Nanobody variants against an Oceanobacillus helix-turn-helix protein

The site on this target mixes greasy and charged side chains. Leucines and isoleucines lie along its helices among glutamates, glutamines and a few basic residues, so a binder has to cover nonpolar surface without leaving buried polar groups short of partners. The target was a helix-turn-helix conjugative transposon-like domain-containing protein from Oceanobacillus, possibly one domain of it, and the binder was a 120-residue nanobody.

Target sequence: MTKLIELTKRVQLDNDLDSLETILHLFEPKMKQSLLQTNYQEREDLLQELQIKTIDIIRNYDWTKGYTFWEYTEKIQSEFYSTYQEAN

Starting nanobody: QVQLVESGGGLVQAGGSLRLSCAASGSSMIILLMGWYRQAPGKQREVVATSDIFGKTNYADSVKGRFTISRDNDKNTVDLQMNNLKPEDTADYYCRANIYRSGRPARDYWGQGTQVTVSS

A model of the two together, with the target as the first chain:
């Protein structure tokens, strides 16, 4: 349950590309699920947009504010919904 | 299908400048790292300069202060500005990119290379 926070710290503090890749893999099913209601032809572009937004969230997450794992996950997922709404 | 295409090589006199460019093409790419490597005849391929997705750059000691790497994330390009070229910079220059694509581990892709020749 703390793996996401540890990976995020490695990305922020060490610029660890392996940790970033791991985080992208962890959220890939959720990203793809959020795109199921979009136009098939737009999904590749929207997936890349979600990946970029996820990277921005990871880089800017302030773990010193005591966010729980669930709050951090919810923040990332809310960006998926925001991206989906803008595409529609 | 990912492709890397280099351009900008050629013949130049010592003290001159060249700018290499590499463009990555493909869909659903997150490019974690792009950079330039070189290989002179009879030598092993060596890193010249890299730029990662966070904007961190690294240079070989032999090129610091003379070469500048720049990356454009919108165009998926990486350029190498080479100033004050020396005969020892003569080599084949290769673009490398480490690219994450959905459903697979990140992989290295290489261009076919562009020749740089520096005459004395």
């Amino acid at each position: 349950m703390t793996k996401l926070i540890e990976l995020t710290k490695r990305v922020q503090l060490d610029n660890d590309l392996d940790s970033l890749e791991t985080i992208l893999h962890l959220f890939e099913p959720k990203m793809k699920q959020s795109l199921l209601q979009t136009n098939y032809q737009e999904r590749e572009d929207l997936l890349q947009e979600l990946q970029i937004k996820t990277i921005d969230i990871i880089r800017n997450y302030d773990w010193t504010k005591g966010y729980t794992f669930w709050e951090y996950t919810e923040k990332i997922q809310s960006e998926f919904y925001s991206t989906y709404q803008e595409a529609n | 299908q990912v492709q890397l295409v280099e351009s900008g090589g050629g013949l130049v006199q010592a003290g001159g400048s060249l700018r290499l460019s590499c463009a990555a093409s493909g869909s659903s790419m997150i490019i974690l790292l792009m950079g330039w490597y070189r290989q002179a005849p009879g030598k092993q391929r060596e890193v010249v300069a890299t730029s990662d997705i966070f904007g961190k750059t690294n240079y070989a000691d032999s090129v610091k202060g003379r070469f500048t790497i720049s990356r454009d994330n919108d165009k998926n390009t990486v350029d190498l500005q080479m100033n004050n070229l020396k005969p020892e910079d003569t080599a084949d220059y290769y673009c490398r990119a480490n690219i994450y694509r959905s459903g697979r581990p990140a992989r290295d892709y290489w261009g076919q290379g562009t020749q740089v020749t520096v005459s004395s």

All structures and effects on binding here are a prediction model's estimates, presumably reasonable but never measured. Residues are numbered sequentially along each chain, not by an antibody scheme. Each variant was made from, and compared with, the best design up to that point, called the reference.

In the starting model, the nanobody's CDR1 loop met target Glu44, Gln48 and Gln51. In CDR2, Phe54 lay against target Val11, Asn15, Leu17, Leu20 and Arg59. CDR3 ran along the target from Glu21 to Lys32.

1. Ser102 to Asn, in CDR3, left predicted binding essentially unchanged. The serine had hydrogen-bonded to target Glu28 and Lys32, whereas the asparagine rested against target Glu28 and Leu47 and bonded to Gln51. Binder Ser28 and Leu33 also picked up contacts. One set of polar interactions seemed to have been traded for another of similar worth, and the starting design remained the reference.

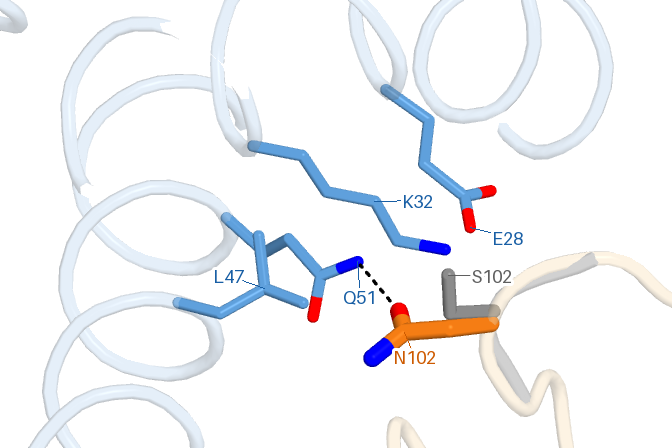
Ser102 to Asn, with the old side chain in gray, the new one in orange, and target Glu28, Lys32, Leu47 and Gln51 in blue. Throughout, dashed lines are the polar contacts of just the one model drawn; the text follows the consensus of the predictions, so the two can differ.

2. Ile30 to Gln, in CDR1, was predicted to diminish binding. The isoleucine had leaned on target Gln51. Glutamine kept that contact and added hydrogen bonds to Gln51 and the backbone of target Gln48. These bonds may not have repaid the cost of stripping water from an amide where a hydrocarbon had been. Ile30 stayed.

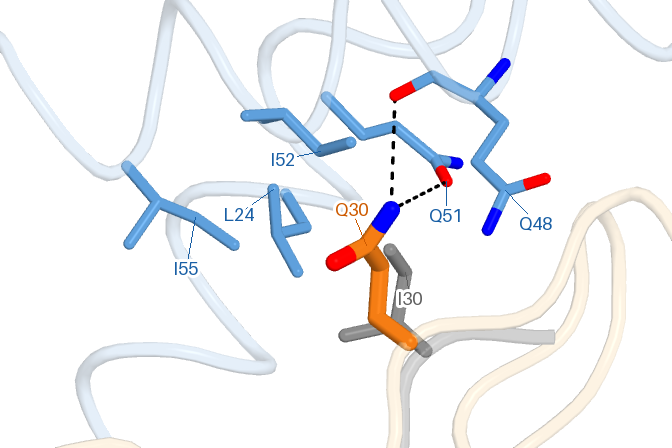
Ile30 to Gln, with target Leu24, Gln48, Gln51, Ile52 and Ile55.

3. With Met29 to Asp, Ile53 to Val, Pro105 to Leu and Ala106 to Asp, spread over all three loops, predicted binding was far weaker. The nanobody could no longer be placed reliably. In the reference, the backbones of Met29 and Ala106 had bonded to target Gln48 and Glu21, respectively, while the other two residues were peripheral. New carboxylates near an acidic surface could have been repelled, but no single mutation could be blamed, and none was kept.

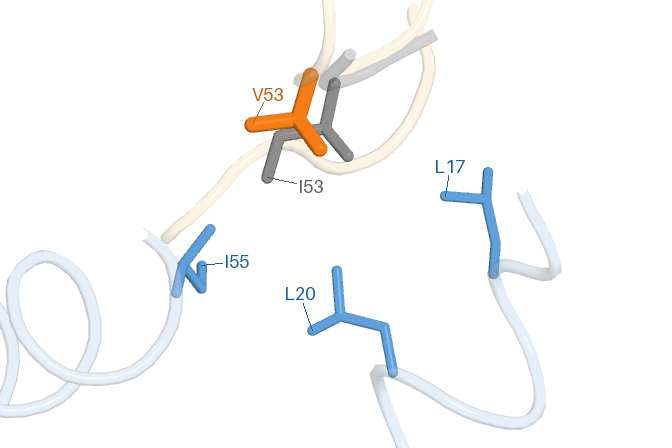
Ile53 to Val, beside target Leu17, Leu20 and Ile55.

4. Lys56 to Ser in CDR2 and Gly103 to Ser in CDR3 were together predicted to boost binding. Position 56 only grazed target Asn15, before and after. Ser103 retained the glycine's backbone hydrogen bond to target Glu28 and added side-chain bonds to target Glu28 and Lys32. A hydroxyl can both donate and accept, which suits a neighboring acid and amine, although the two mutations were not tested apart. This variant became the reference.

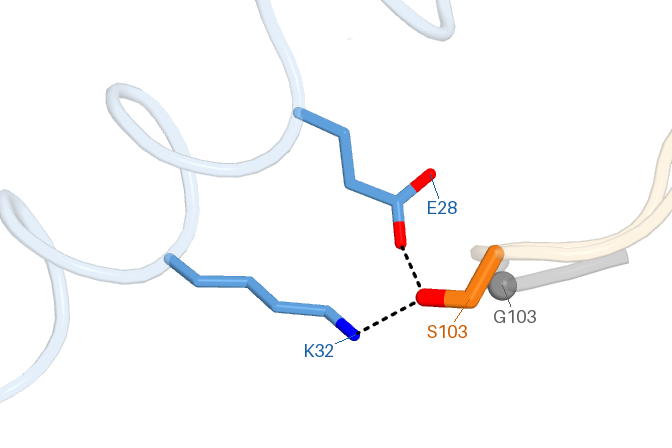
Gly103 to Ser, with target Glu28 and Lys32.

5. Leu32 to Asn in CDR1, paired with Ser103 to Glu, made predicted binding much weaker. No dependable complex emerged. Binder Leu32 had sat at the edge of target Leu17, Leu20 and Glu21, and Ser103 had bonded to target Glu28 and Lys32. An amide beside the leucines and an acid beside Glu28 were both plausible liabilities. The pair was dropped.

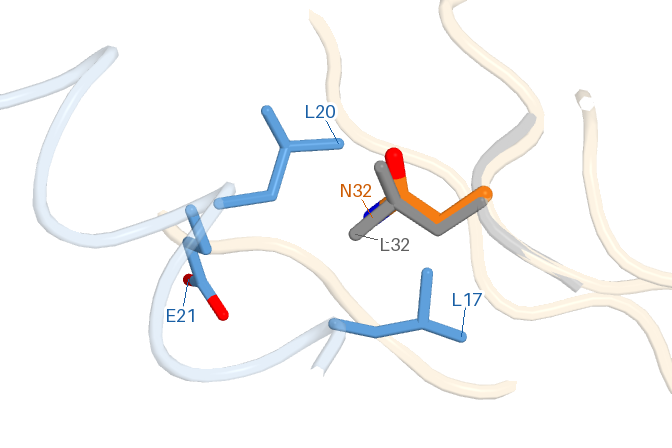
Leu32 to Asn, overlaid on the reference pose, with target Leu17, Leu20 and Glu21.

6. Ile53 to Met, Phe54 to His, Tyr100 to Met and Ser102 to Arg were predicted to diminish binding sharply. The model found no trustworthy placement, so only the old contacts could be read. Phe54 had covered the patch around target Leu17 and Leu20, while Tyr100 had lain across target Glu21, Leu24 and His25 and bonded to Glu28. Ile53 and Ser102 were marginal in this reference. Replacing both aromatic residues may have loosened CDR2 and CDR3 at once, and the reference stood.

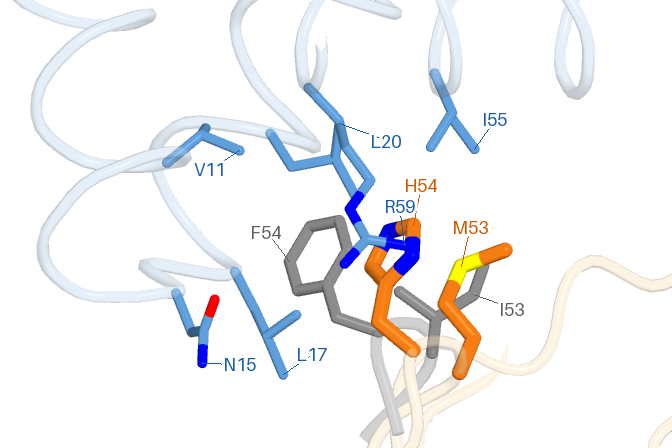
Phe54 to His and Ile53 to Met, overlaid on the reference pose, with target Val11, Asn15, Leu17, Leu20, Ile55 and Arg59.

7. For Phe54 to Trp, Tyr100 to Lys, Ser103 to Pro and Ala106 to Ser, predicted binding was far weaker. Tryptophan kept the phenylalanine's contacts and reached target Ile55, and Ser106 added a bond to target Glu21. Lys100 formed a salt bridge with target Glu28 but gave up Leu24 and His25. Proline, which has neither a backbone NH nor a hydroxyl, lost the bonds to target Glu28 and Lys32. The losses in CDR3 probably outweighed the gains, and the variant was set aside.

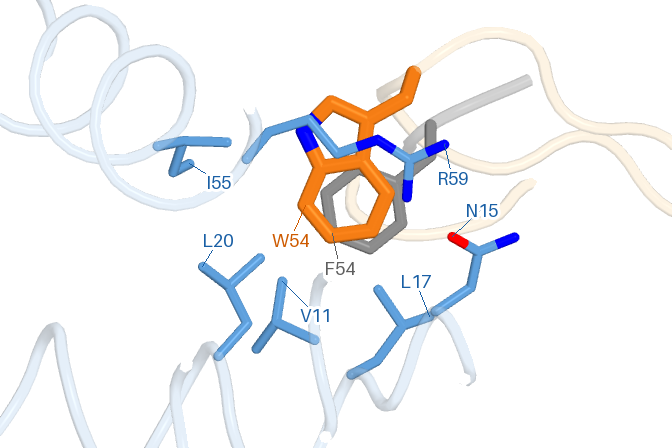
Phe54 to Trp, among target Val11, Asn15, Leu17, Leu20, Ile55 and Arg59.

8. Ser102 to Phe gave stronger predicted binding. Where the serine had only brushed the target, the ring settled against target Glu28, Lys32 and Leu47. Elsewhere, binder Ser28 gained contact with target Gln48, and binder Tyr100 bonded to the backbone of target His25. Glutamate and lysine carry methylene groups beneath their charged tips, and together with the leucine these likely offered the ring a nonpolar surface. Phe102 was carried forward in the new reference.

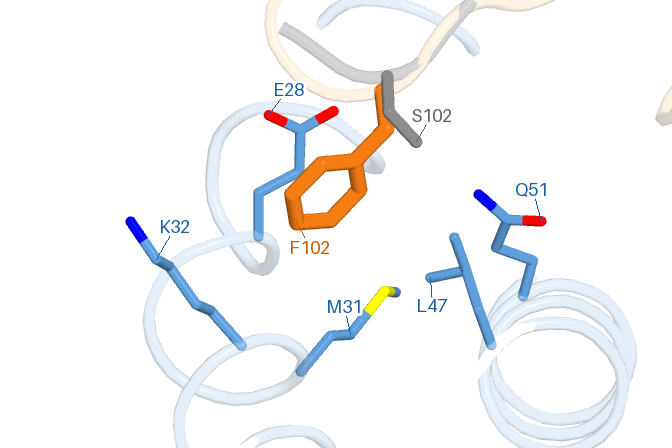
Ser102 to Phe, with target Glu28, Met31, Lys32, Leu47 and Gln51.

9. Combining Ser28 to Tyr, Tyr100 to Leu, Ser103 to His and Arg104 to Tyr was predicted to diminish binding greatly. Tyr28 reached target Asp45 but left Gln48, and His103 still bonded to target Glu28 and Lys32. Leu100 touched target Glu21 and Leu24 but made none of the tyrosine's hydrogen bonds, and position 104 lost its backbone bond to target His25. A poorer hold around His25 was a reasonable, though unisolated, explanation. Nothing was retained.

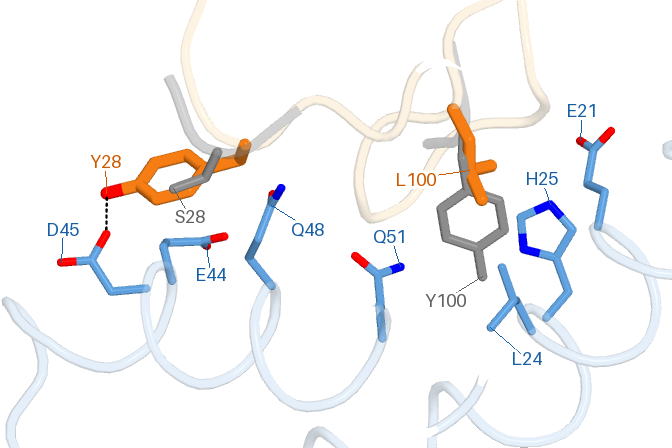
Tyr100 to Leu and Ser28 to Tyr, with target Glu21, Leu24, His25, Glu44, Asp45, Gln48 and Gln51.

10. Tyr100 to Asn, on its own, left predicted binding far weaker. The tyrosine had spanned target Glu21, Leu24, His25 and Gln51, with hydrogen bonds to the helix backbone and to target His25 and Glu28. With asparagine, the model could not settle on a complex. The short amide presumably supplied neither the ring's surface nor the hydroxyl's reach, so Tyr100 stayed.

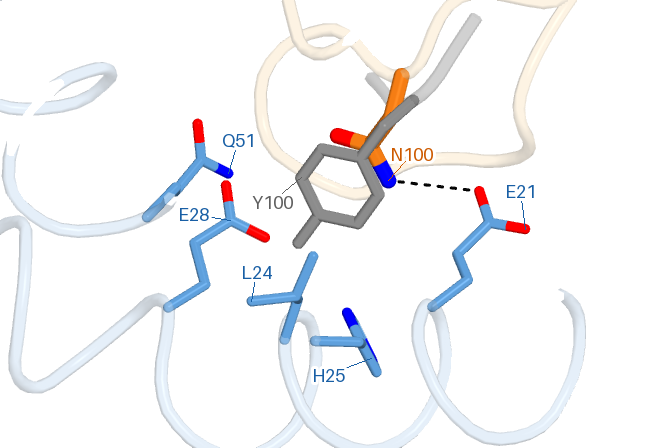
Tyr100 to Asn, with target Glu21, Leu24, His25, Glu28 and Gln51.

11. Phe102 to Ser with Arg104 to Glu was predicted to diminish binding substantially. Neither new residue kept a consistent contact with the target. The ring's contacts with target Glu28, Lys32 and Leu47 disappeared, as did the bonds from binder positions 100 and 104 to target His25. Undoing the gain of variant 8 probably contributed, and an extra acid near the target's glutamates may have compounded it. The reference was unchanged.

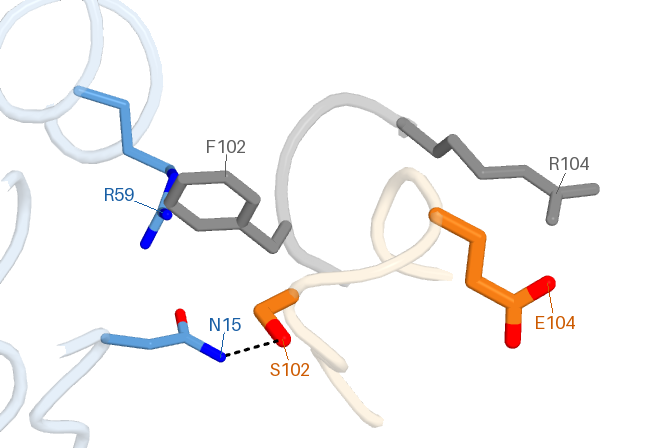
Phe102 to Ser and Arg104 to Glu, with the old binder overlaid on the new pose and target Asn15 and Arg59 drawn.

12. Met29 to Leu made no appreciable difference to predicted binding. Both residues bonded to target Gln48 through their backbone, an interaction that a swap between similar nonpolar side chains would be expected to preserve. The reference kept Met29.

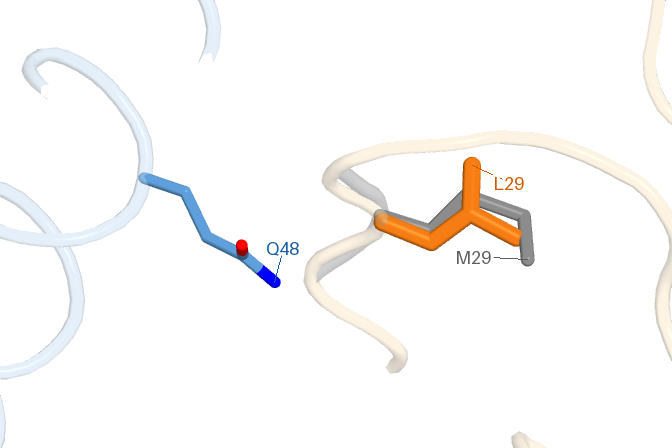
Met29 to Leu, next to target Gln48.

13. After Ala106 to Tyr, predicted binding was much weaker. The ring lay against target Glu21, but the backbone hydrogen bond to that residue was gone. Binder Tyr100 also lost contact with Glu21, and binder Ser28 came away from target Glu44 and Gln48, though binder Leu32 gained target Leu17. The bulky side chain seemed to keep the loop from approaching closely and to shift the nanobody. It was not adopted.

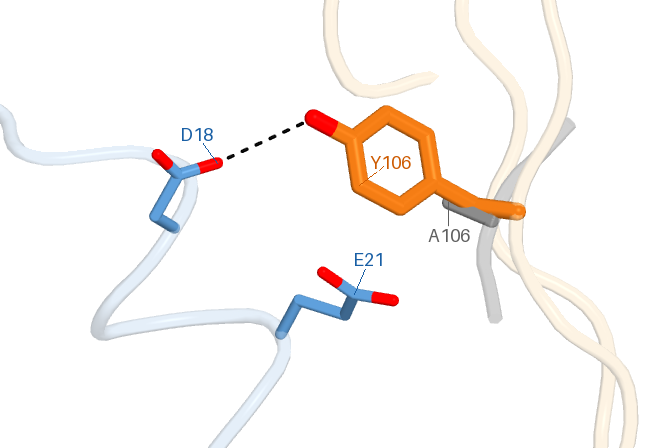
Ala106 to Tyr, with target Asp18 and Glu21.

14. Ser27 to His, Leu32 to Met, Asp52 to Thr and Arg101 to Asn together gave far weaker predicted binding. His27 lost the serine's hydrogen bond to target Glu44, and Asn101 lacked even the arginine's light contact with target His25 and Glu28. Met32 spread over target Leu17, Leu20 and Glu21, while Thr52 stayed on Leu17. Binder Phe102 and Arg104 gained contacts as Ser28 and Tyr100 lost some. These mixed changes did not clearly explain so large a drop, and the variant was discarded.

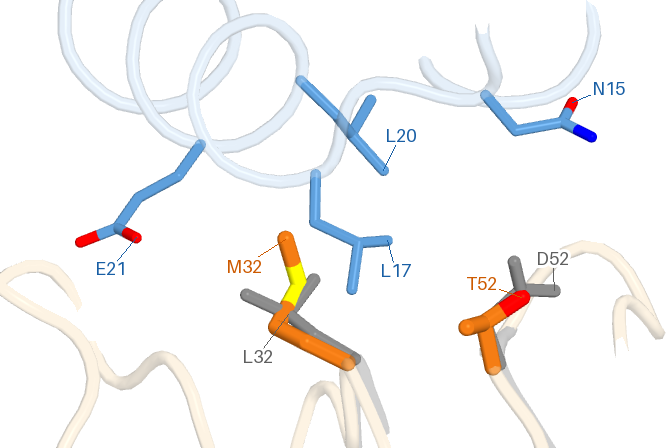
Leu32 to Met and Asp52 to Thr, with target Asn15, Leu17, Leu20 and Glu21.

15. Leu33 to Ile, Ser56 to Asn, Tyr100 to Asp and Pro105 to Lys were predicted to diminish binding severely. No credible arrangement of the complex remained. Leu33 had rested on target Leu17, and positions 56 and 105 had been at the fringe. Given variant 10, Asp100 was the likeliest cause, since it removed the ring and brought a negative charge toward target Glu21 and Glu28. The reference held.

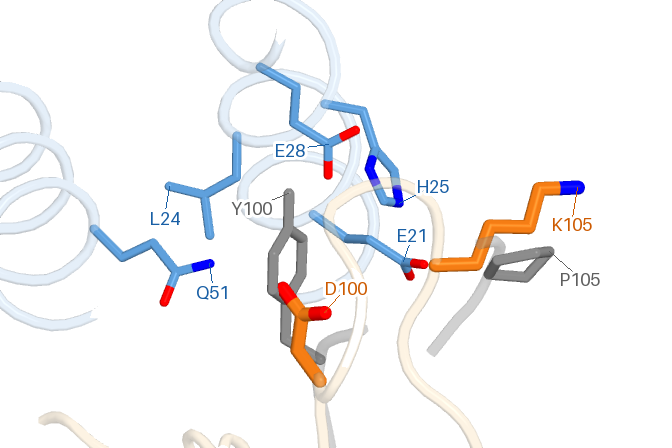
Tyr100 to Asp and Pro105 to Lys, overlaid on the reference pose, with target Glu21, Leu24, His25, Glu28 and Gln51.

16. With Ser28 to Val, Arg104 to Glu, Pro105 to Asn and Ala106 to Ser, predicted binding was stronger. Val28 added target Leu47 to its contacts with Glu44 and Gln48. Ser106 kept the backbone bond to target Glu21 and also bonded to it through the hydroxyl. Glu104 and Asn105 only skimmed the surface, and positions 100 and 104 lost their bonds to target His25. Binder Ile30 reached target Ile55, and binder Leu32 replaced Leu33 against target Leu17. Val28 and Ser106 were plausible contributors, but neither was isolated. Glu104 and Ser106 had each appeared in a much poorer variant, which suggested that their companions mattered. This variant became the reference.

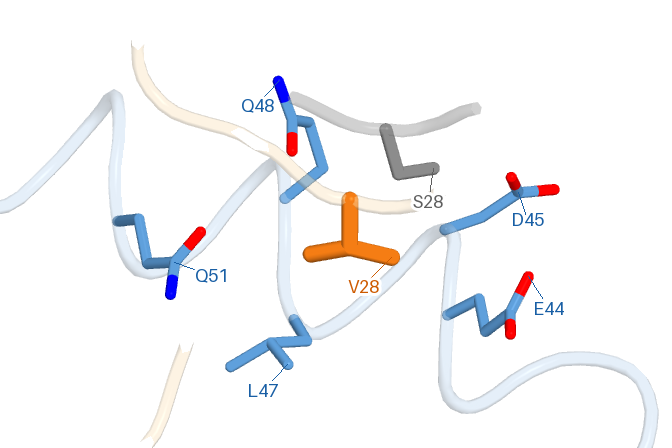
Ser28 to Val, with target Glu44, Asp45, Leu47, Gln48 and Gln51.

17. Val28 to Leu, Leu32 to Phe, Phe54 to Thr and Ser56 to Asn left predicted binding about level. Leu28 touched only target Glu44. Thr54 gave up the nonpolar patch, but bonded to target Asn15 and kept a backbone bond to target Arg59. Meanwhile, Phe32 covered target Leu17, Leu20, Glu21 and Leu24, Asn56 met target Asn15, and binder Ile53 engaged target Ile55 and Arg59. The new ring at 32 may have compensated for the one lost at 54. The reference was retained.

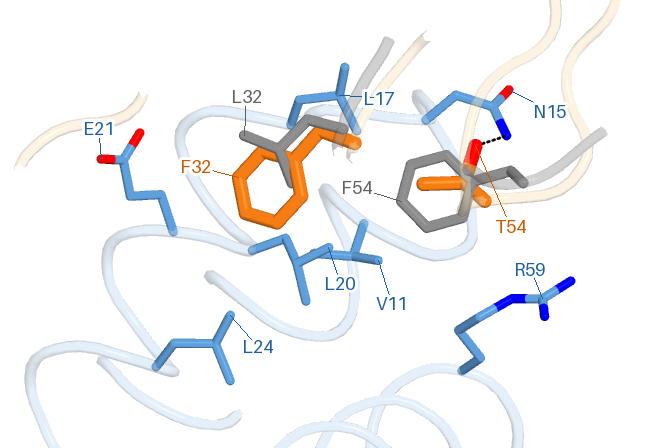
Phe54 to Thr and Leu32 to Phe, with target Val11, Asn15, Leu17, Leu20, Glu21, Leu24 and Arg59.

The best design overall was variant 16, with a confidently modelled interface and far stronger predicted binding than the start. It carried Ser28 to Val, Lys56 to Ser, Ser102 to Phe, Gly103 to Ser, Arg104 to Glu, Pro105 to Asn and Ala106 to Ser.

Final nanobody: QVQLVESGGGLVQAGGSLRLSCAASGSVMIILLMGWYRQAPGKQREVVATSDIFGSTNYADSVKGRFTISRDNDKNTVDLQMNNLKPEDTADYYCRANIYRFSENSRDYWGQGTQVTVSS

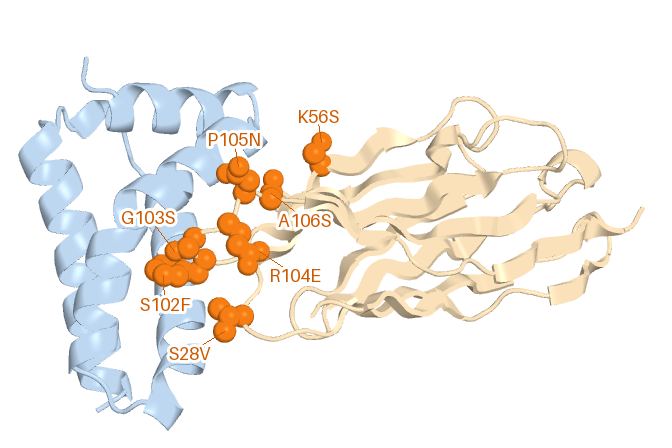
The whole final complex, with the target in pale blue, the binder in pale orange and the side chains that differ from the start as orange spheres.

Against this target, the predictions favor a CDR3 that combines aromatic rings with small hydrogen-bonding residues. The clearest evidence supports binder Tyr100, lying across target Glu21, Leu24 and His25 and bonding to Glu28, and binder Phe102, against target Glu28, Met31, Lys32 and Leu47. Binder positions 103 and 106 appear to suit small residues that preserve backbone bonds to target Glu28 and Glu21. Serine fits both, though it was only tried alongside other mutations.

In the other loops, the predictions favor nonpolar side chains: binder Val28 near target Leu47, binder Ile30 against target Gln51 and Ile55, and a ring over target Leu17 and Leu20, supplied by binder Phe54 or perhaps Phe32. They disfavor replacing Tyr100, a bulky ring at 106 and glutamine at 30. Less certainly, they disfavor acids at 103 or 106 and proline at 103. Added contacts alone were a poor guide, because several variants gained them while predicted binding weakened.